# Shaping a minibinder against the methyltransferase NEP1

The target is ribosomal RNA small subunit methyltransferase NEP1, from Pentapetalae.

Target sequence: MSQIAHVALKAILDSPLNKYGLIGAIYVKIADGALFEVKPHVRIPRTLPRFSGLMLELLQKSRIRTNDTNETLMSVIQEPVTRHLPANSRIIGISRNSRKLVDMLDYVNAAREDVHLVFVVGISTSKEINQQQLDDTISVTDLPVDATASIDLICGACEERWKCF

Starting binder sequence: PLPEYEREFLALLNAEDDSDDEDYRRRRKIRRGQRIAARFRGDPEARRAFRRFLALLSNLDDDDDDLIVDIYIYSPREWRRRRRRRFGR

Every structure and every change in binding described here comes from prediction, not measurement.

## Helices 2 and 3 and the loop before the strand

Does the variant with R26Y and R35P weaken or strengthen the binder's association with the target? It is predicted to weaken it greatly, so the starting design remains the running best. Both arginines sit in binder helix 2, where Arg26 forms a salt bridge with target Asp146 and a hydrogen bond to target Thr148, and Arg35 pairs with target Glu160. The variant cannot be placed reliably on the target. Losing two positive charges could be costly, and proline may distort the helix, but this round cannot separate the two substitutions.

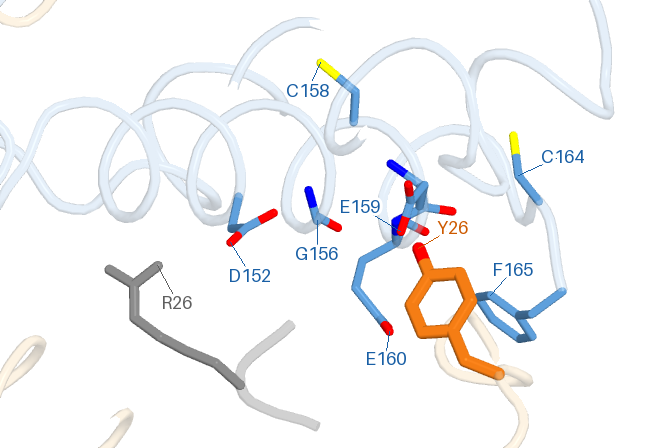
R26Y is shown with the variant laid onto the earlier pose, the old side chain gray, the new one orange, and target residues including Asp152, Glu159 and Glu160 blue. These views use one predicted model apiece and draw its polar contacts as dashes; the text follows the consensus of the predictions, so the two can differ.

Is D63L tolerated without loss of affinity? Yes, predicted affinity is about the same, and the substitution is not kept. Asp63, in the binder loop before the strand, has no stable target partner, whereas leucine rests against target Ile4. A hydrophobic contact made from a possibly mobile loop may be worth little.

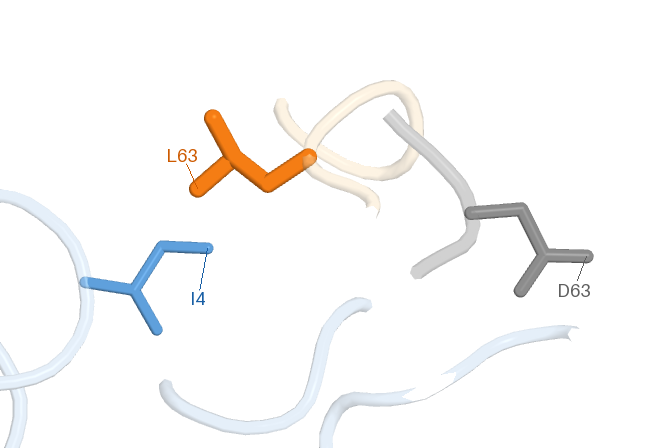
D63L is shown beside target Ile4, with the old binder laid onto the new pose.

Is this binder improved by R51F? It appears so: modelled binding improves, and the variant becomes the running best. Arg51, in binder helix 3, lies against target Thr141 and Asp142 and forms a salt bridge with the latter. Phenylalanine gives up the bridge, keeps both neighbours and also reaches target Leu101, Val140 and Leu143. Covering this hydrophobic patch with a ring is probably worth more than the charge pair.

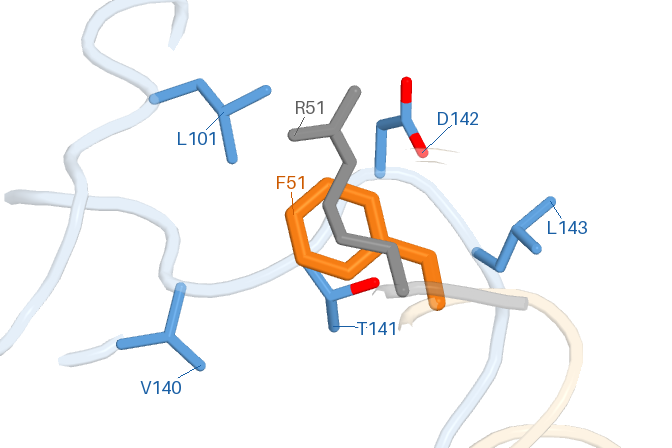
R51F is shown among target Leu101, Val140, Thr141, Asp142 and Leu143.

Does D65H affect how the binder binds the target? Not appreciably in the prediction, so Asp65 stays. This binder loop residue has no lasting target contact, and histidine adds one with target Met1. Chain ends are often flexible, which may be why touching one brings no benefit.

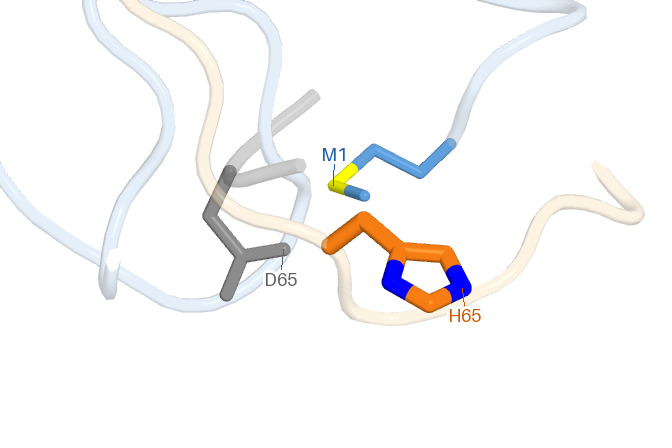
D65H is shown near target Met1, with the old binder laid onto the new pose.

Does R35L weaken or strengthen the association? It sharply weakens the predicted association and is dropped. Leucine cannot replace the salt bridge from binder Arg35 to target Glu160, and it finds no steady partner of its own. One turn away in helix 2, binder Arg31 also loses its hydrogen bond and salt bridge to target Asp152. Arg35 may therefore help seat this whole stretch against the acidic surface.

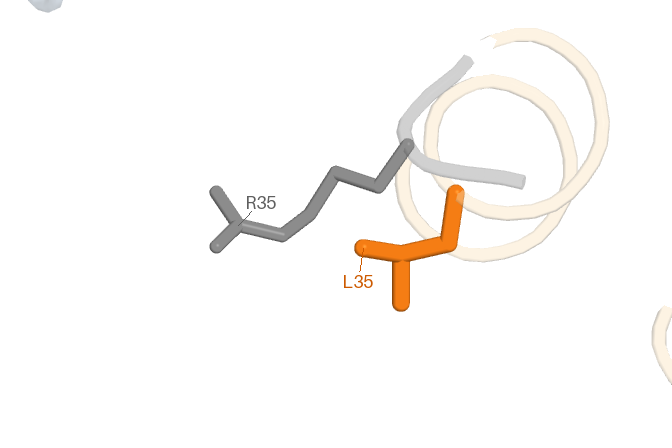
R35L is shown with the old binder laid onto the new pose and no target residue near enough to draw.

Is I30V tolerated without loss of affinity? No, computed affinity falls steeply, and Ile30 is retained. In binder helix 2, isoleucine fits against target Ala149 and Asp152, while valine, one carbon smaller, reaches only Asp152. Binder Arg31 also loses its hydrogen bond to the backbone of that aspartate, and binder Phe51 leaves target Leu101. The extra carbon seems to matter for how both helices settle on the target.

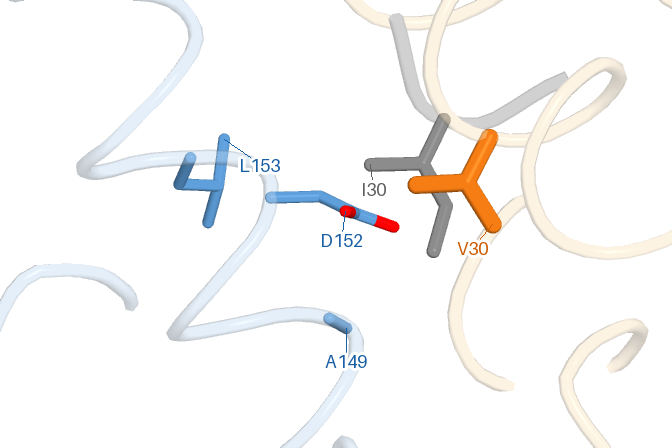
I30V is shown with target Ala149, Asp152 and Leu153.

Is the binder improved by D62E? It appears not; predicted binding hardly changes, and the running best stands. Asp62 in the binder loop leans on target Ile4, whereas glutamate only grazes target Ser124. Neither acidic side chain seems to contribute much here.

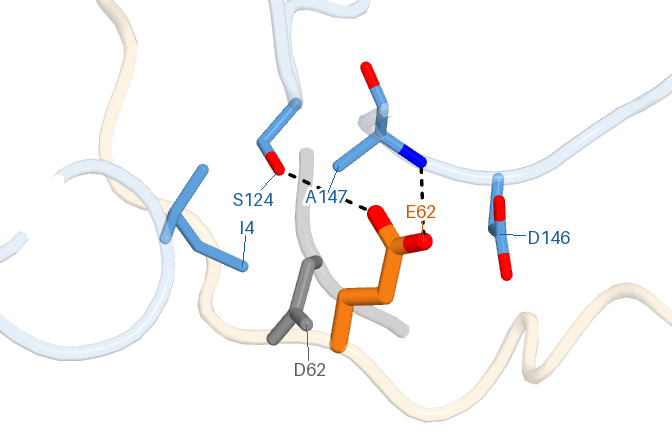
D62E is shown with target Ile4, Ser124, Asp146 and Ala147.

## The strand and the segments leading into it

Does I71A affect how the binder binds? It seems to: predicted binding weakens, so the substitution is set aside. Ile71 lies in the binder strand, with a backbone hydrogen bond to target Phe119 and its side chain against target Ile12 and Ile151. Alanine preserves the hydrogen bond but reaches neither isoleucine, which suggests that strand pairing needs the support of hydrophobic bulk at this position.

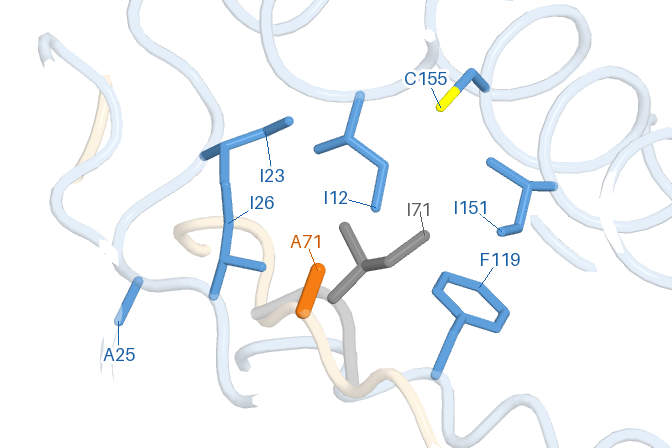
I71A is shown among target residues including Ile12, Ile23, Phe119 and Ile151.

Does combining F50H and Y72M weaken or strengthen the association? It strengthens it in the model, and both substitutions join R51F in the running best. In binder helix 3, Phe50 rests on target Leu153, which histidine only brushes. In the binder strand, Met72 keeps the tyrosine's backbone hydrogen bonds to target Gly24 and Ala25, along with its contacts with target Pro86, His116 and Val118. Farther along, binder Trp79 gains contacts with target Tyr20 and Trp162. Flexible methionine might let the strand settle better, but the contacts do not clearly explain the gain, and neither substitution can be credited alone.

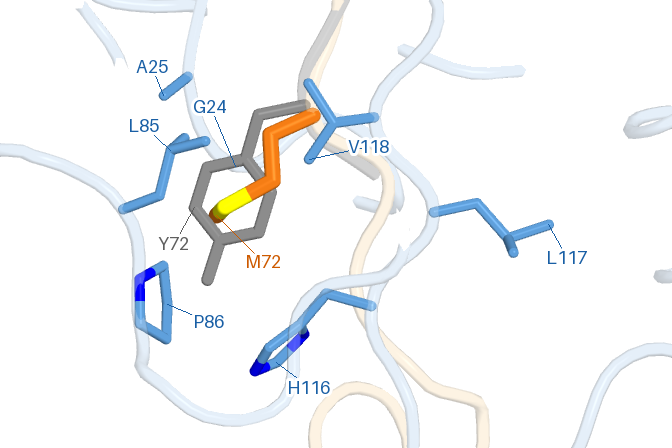
Y72M is shown with target residues including Gly24, Ala25, Pro86, His116 and Val118.

Is D63L tolerated on this new running best? Yes, with predicted affinity again unchanged, and again it is not carried forward. Binder Asp63 still lacks a steady partner, and this time leucine lies against target Asp146 instead of Ile4. Finding different neighbours in different rounds is consistent with an adaptable loop.

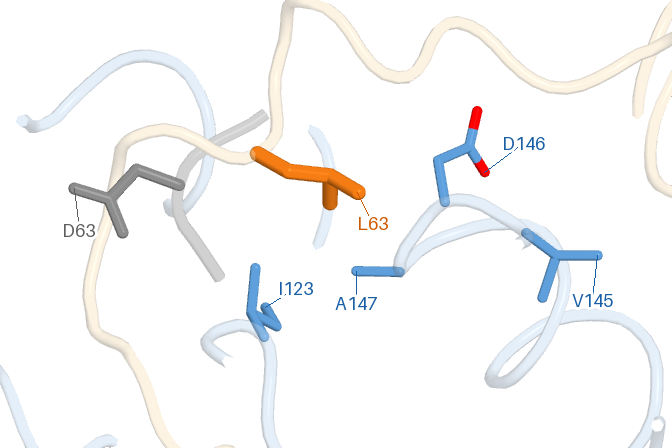
D63L is shown with target Ile123, Val145, Asp146 and Ala147.

Is the binder improved by D66P? It appears not; computed binding stays level, and Asp66 remains. Just before the binder strand, this residue touches target Ala31 and shares a backbone hydrogen bond with it. Proline, which has no amide hydrogen, keeps the contact but loses the bond. Either that bond matters little or proline's rigidity makes up for it.

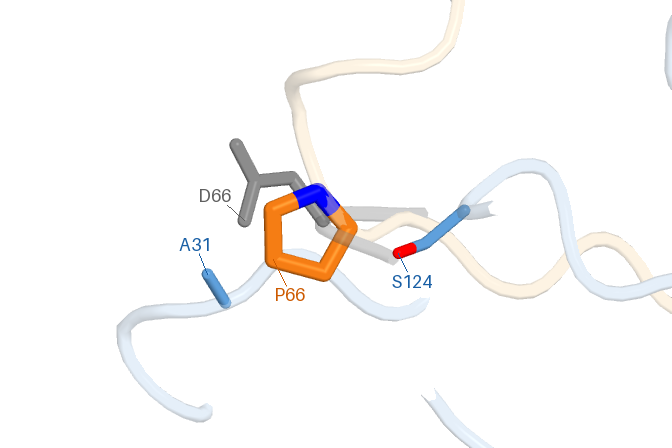
D66P is shown beside target Ala31 and Ser124.

## Helices 2 and 4, the strand and the loop

Do Q34E and R35V together affect binding? They seem to: modelled binding becomes far weaker, and the pair is discarded. In binder helix 2, Gln34 hydrogen-bonds to the backbone of target Leu153 and touches target Gly156, while glutamate holds no stable contact. Binder Arg35 only skims target Glu160 in the running best, and valine meets Gly156 instead. The binder shifts, and its Asp23 and Arg26 lose their salt bridges to target Lys10 and Asp146. Making this helix more negative beside an acidic surface is a plausible cause, though each substitution's share is unknown.

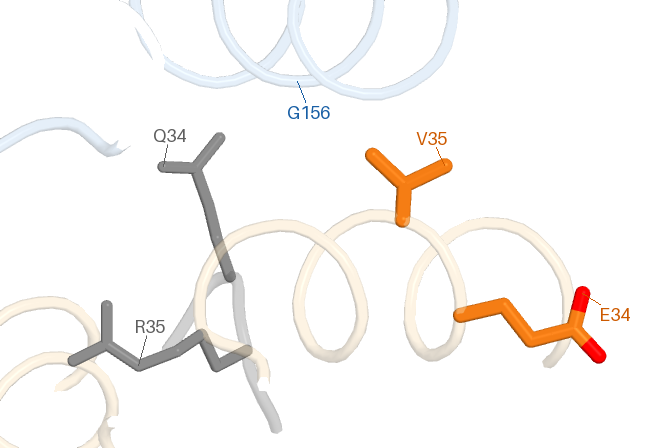
Q34E and R35V are shown near target Gly156, with the old binder laid onto the new pose.

Does R80N weaken or strengthen the association? It is predicted to do neither and is not adopted. Arg80, in binder helix 4, forms a salt bridge with target Glu113, while asparagine has no regular partner. Salt bridges evidently differ in value, and this one may be exposed enough for water to replace it cheaply.

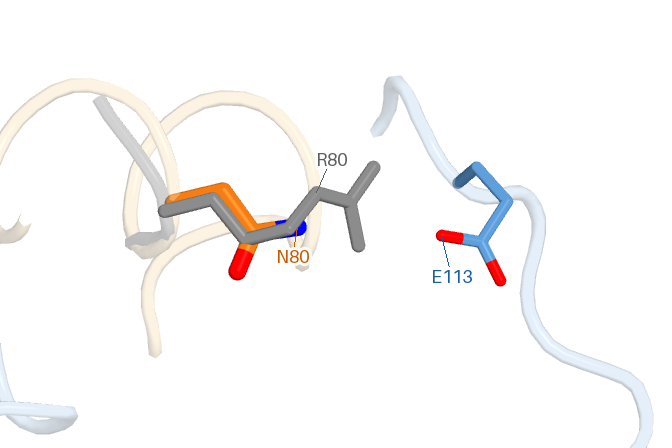
R80N is shown beside target Glu113.

Is I71L tolerated without loss of affinity? Yes, expected affinity is about equal, and the running best keeps Ile71. In the binder strand, leucine retains the backbone bond to target Phe119 and the contacts with target Ile12 and Ile23, though not Ile151. Set beside the alanine result, this suggests that hydrophobic volume counts for more here than exact branching.

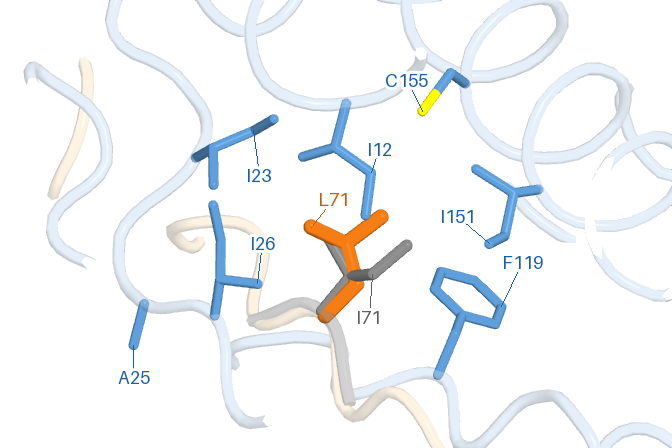
I71L is shown among target residues including Ile12, Ile23, Phe119 and Ile151.

Is the binder improved by I73W? It appears not; predicted binding worsens, so Ile73 stays. This binder strand residue nestles against target Leu17, Leu22 and Phe119. Tryptophan keeps the backbone bond to target Leu117 and adds side-chain contacts with target Ile23, Leu117 and Cys158, but loses Leu17. Binder Trp79 also stops resting on target Tyr20. The large ring probably fits less well despite its wider reach.

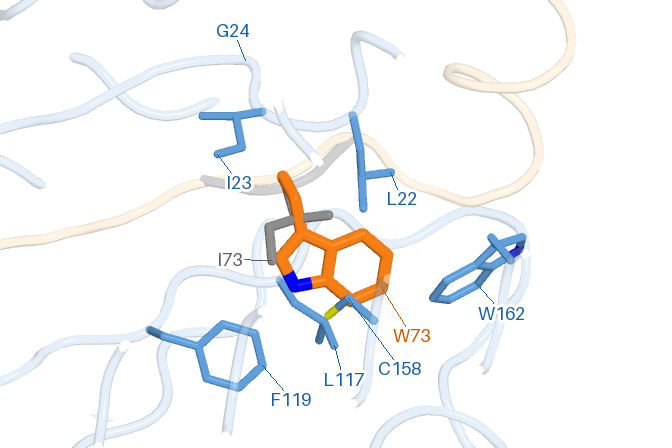
I73W is shown with target residues including Leu22, Ile23, Leu117, Phe119 and Cys158.

Do R27Q and W79Y together affect binding? They seem to: computed binding weakens greatly, and neither is kept. Arg27 in binder helix 2 forms a salt bridge with target Asp14 and lies along target Ala11 and Asp152, whereas glutamine scarcely reaches target Val7. In binder helix 4, tyrosine keeps the hydrogen bond that Trp79 makes to the backbone of target Tyr20 and still touches target Leu22, but trades packing against target Tyr20 and Trp162 for Gly21. Binder Asp23 and Arg26 lose contacts too, which hints at a loosened helix 2, although either substitution could be responsible.

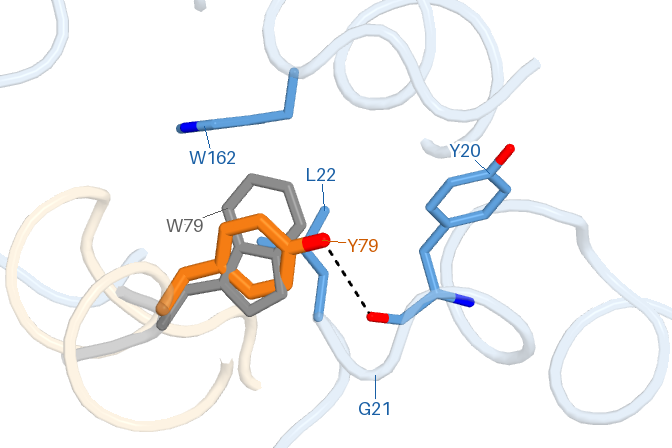
W79Y is shown with target Tyr20, Gly21, Leu22 and Trp162.

Does D62R weaken or strengthen the association? It strengthens the predicted association, giving a new running best. Asp62 in the binder loop now makes only glancing contact with target Ile4. Arginine extends to target Val7, and neighbouring binder Asp63 comes to rest on target Asp146. Since glutamate made no difference earlier, the gain may come from arginine's longer reach or from reducing the loop's negative charge, as no salt bridge appears for Arg62 itself.

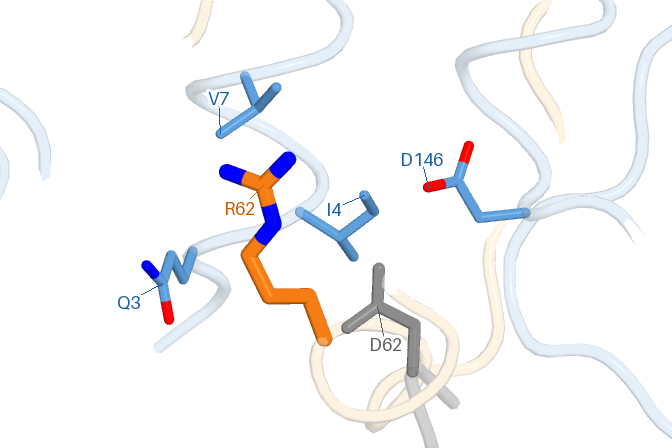
D62R is shown with target Gln3, Ile4, Val7 and Asp146.

## The whole interface

The best design overall carries F50H, R51F, D62R and Y72M. It is predicted to bind far better than the starting design, and its interface is modelled with confidence.

Final binder sequence: PLPEYEREFLALLNAEDDSDDEDYRRRRKIRRGQRIAARFRGDPEARRAHFRFLALLSNLDRDDDDLIVDIMIYSPREWRRRRRRRFGR

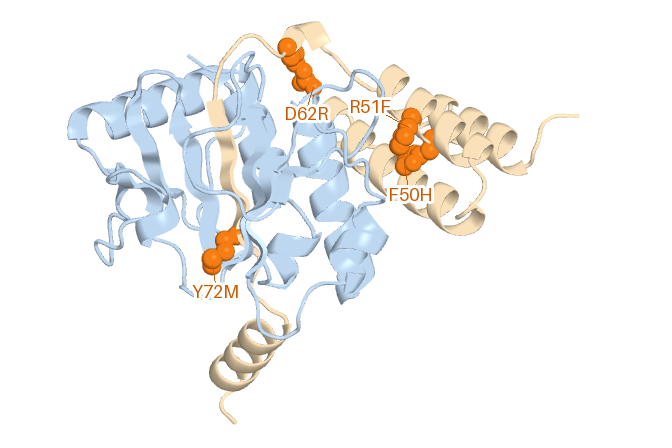
The whole final complex is shown with the target pale blue, the binder pale orange and the side chains that differ from the start as orange spheres.

The predictions favor a positively charged, closely fitted binder helix 2 against the target's acidic surface around Asp146, Asp152, Glu159 and Glu160. The clearest evidence is for arginine at binder position 35 and isoleucine at 30. Binder Arg26, Arg27 and Gln34 also look worth preserving, although each was changed only as part of a pair.

Beyond that helix, they favor phenylalanine at binder position 51, over target Leu101 and Leu143, and arginine at 62, near target Val7. The binder strand does best with its backbone paired to the target and medium-sized hydrophobic side chains: isoleucine or leucine at 71 and isoleucine at 73. Binder His50 and Met72 are supported only in combination. Binder positions 63, 65, 66 and 80 accept the substitutions tried without predicted gain or loss.

By the same predictions, the changes to avoid are stripping positive charge from helix 2, shrinking binder Ile30 or Ile71, and crowding position 73 with tryptophan.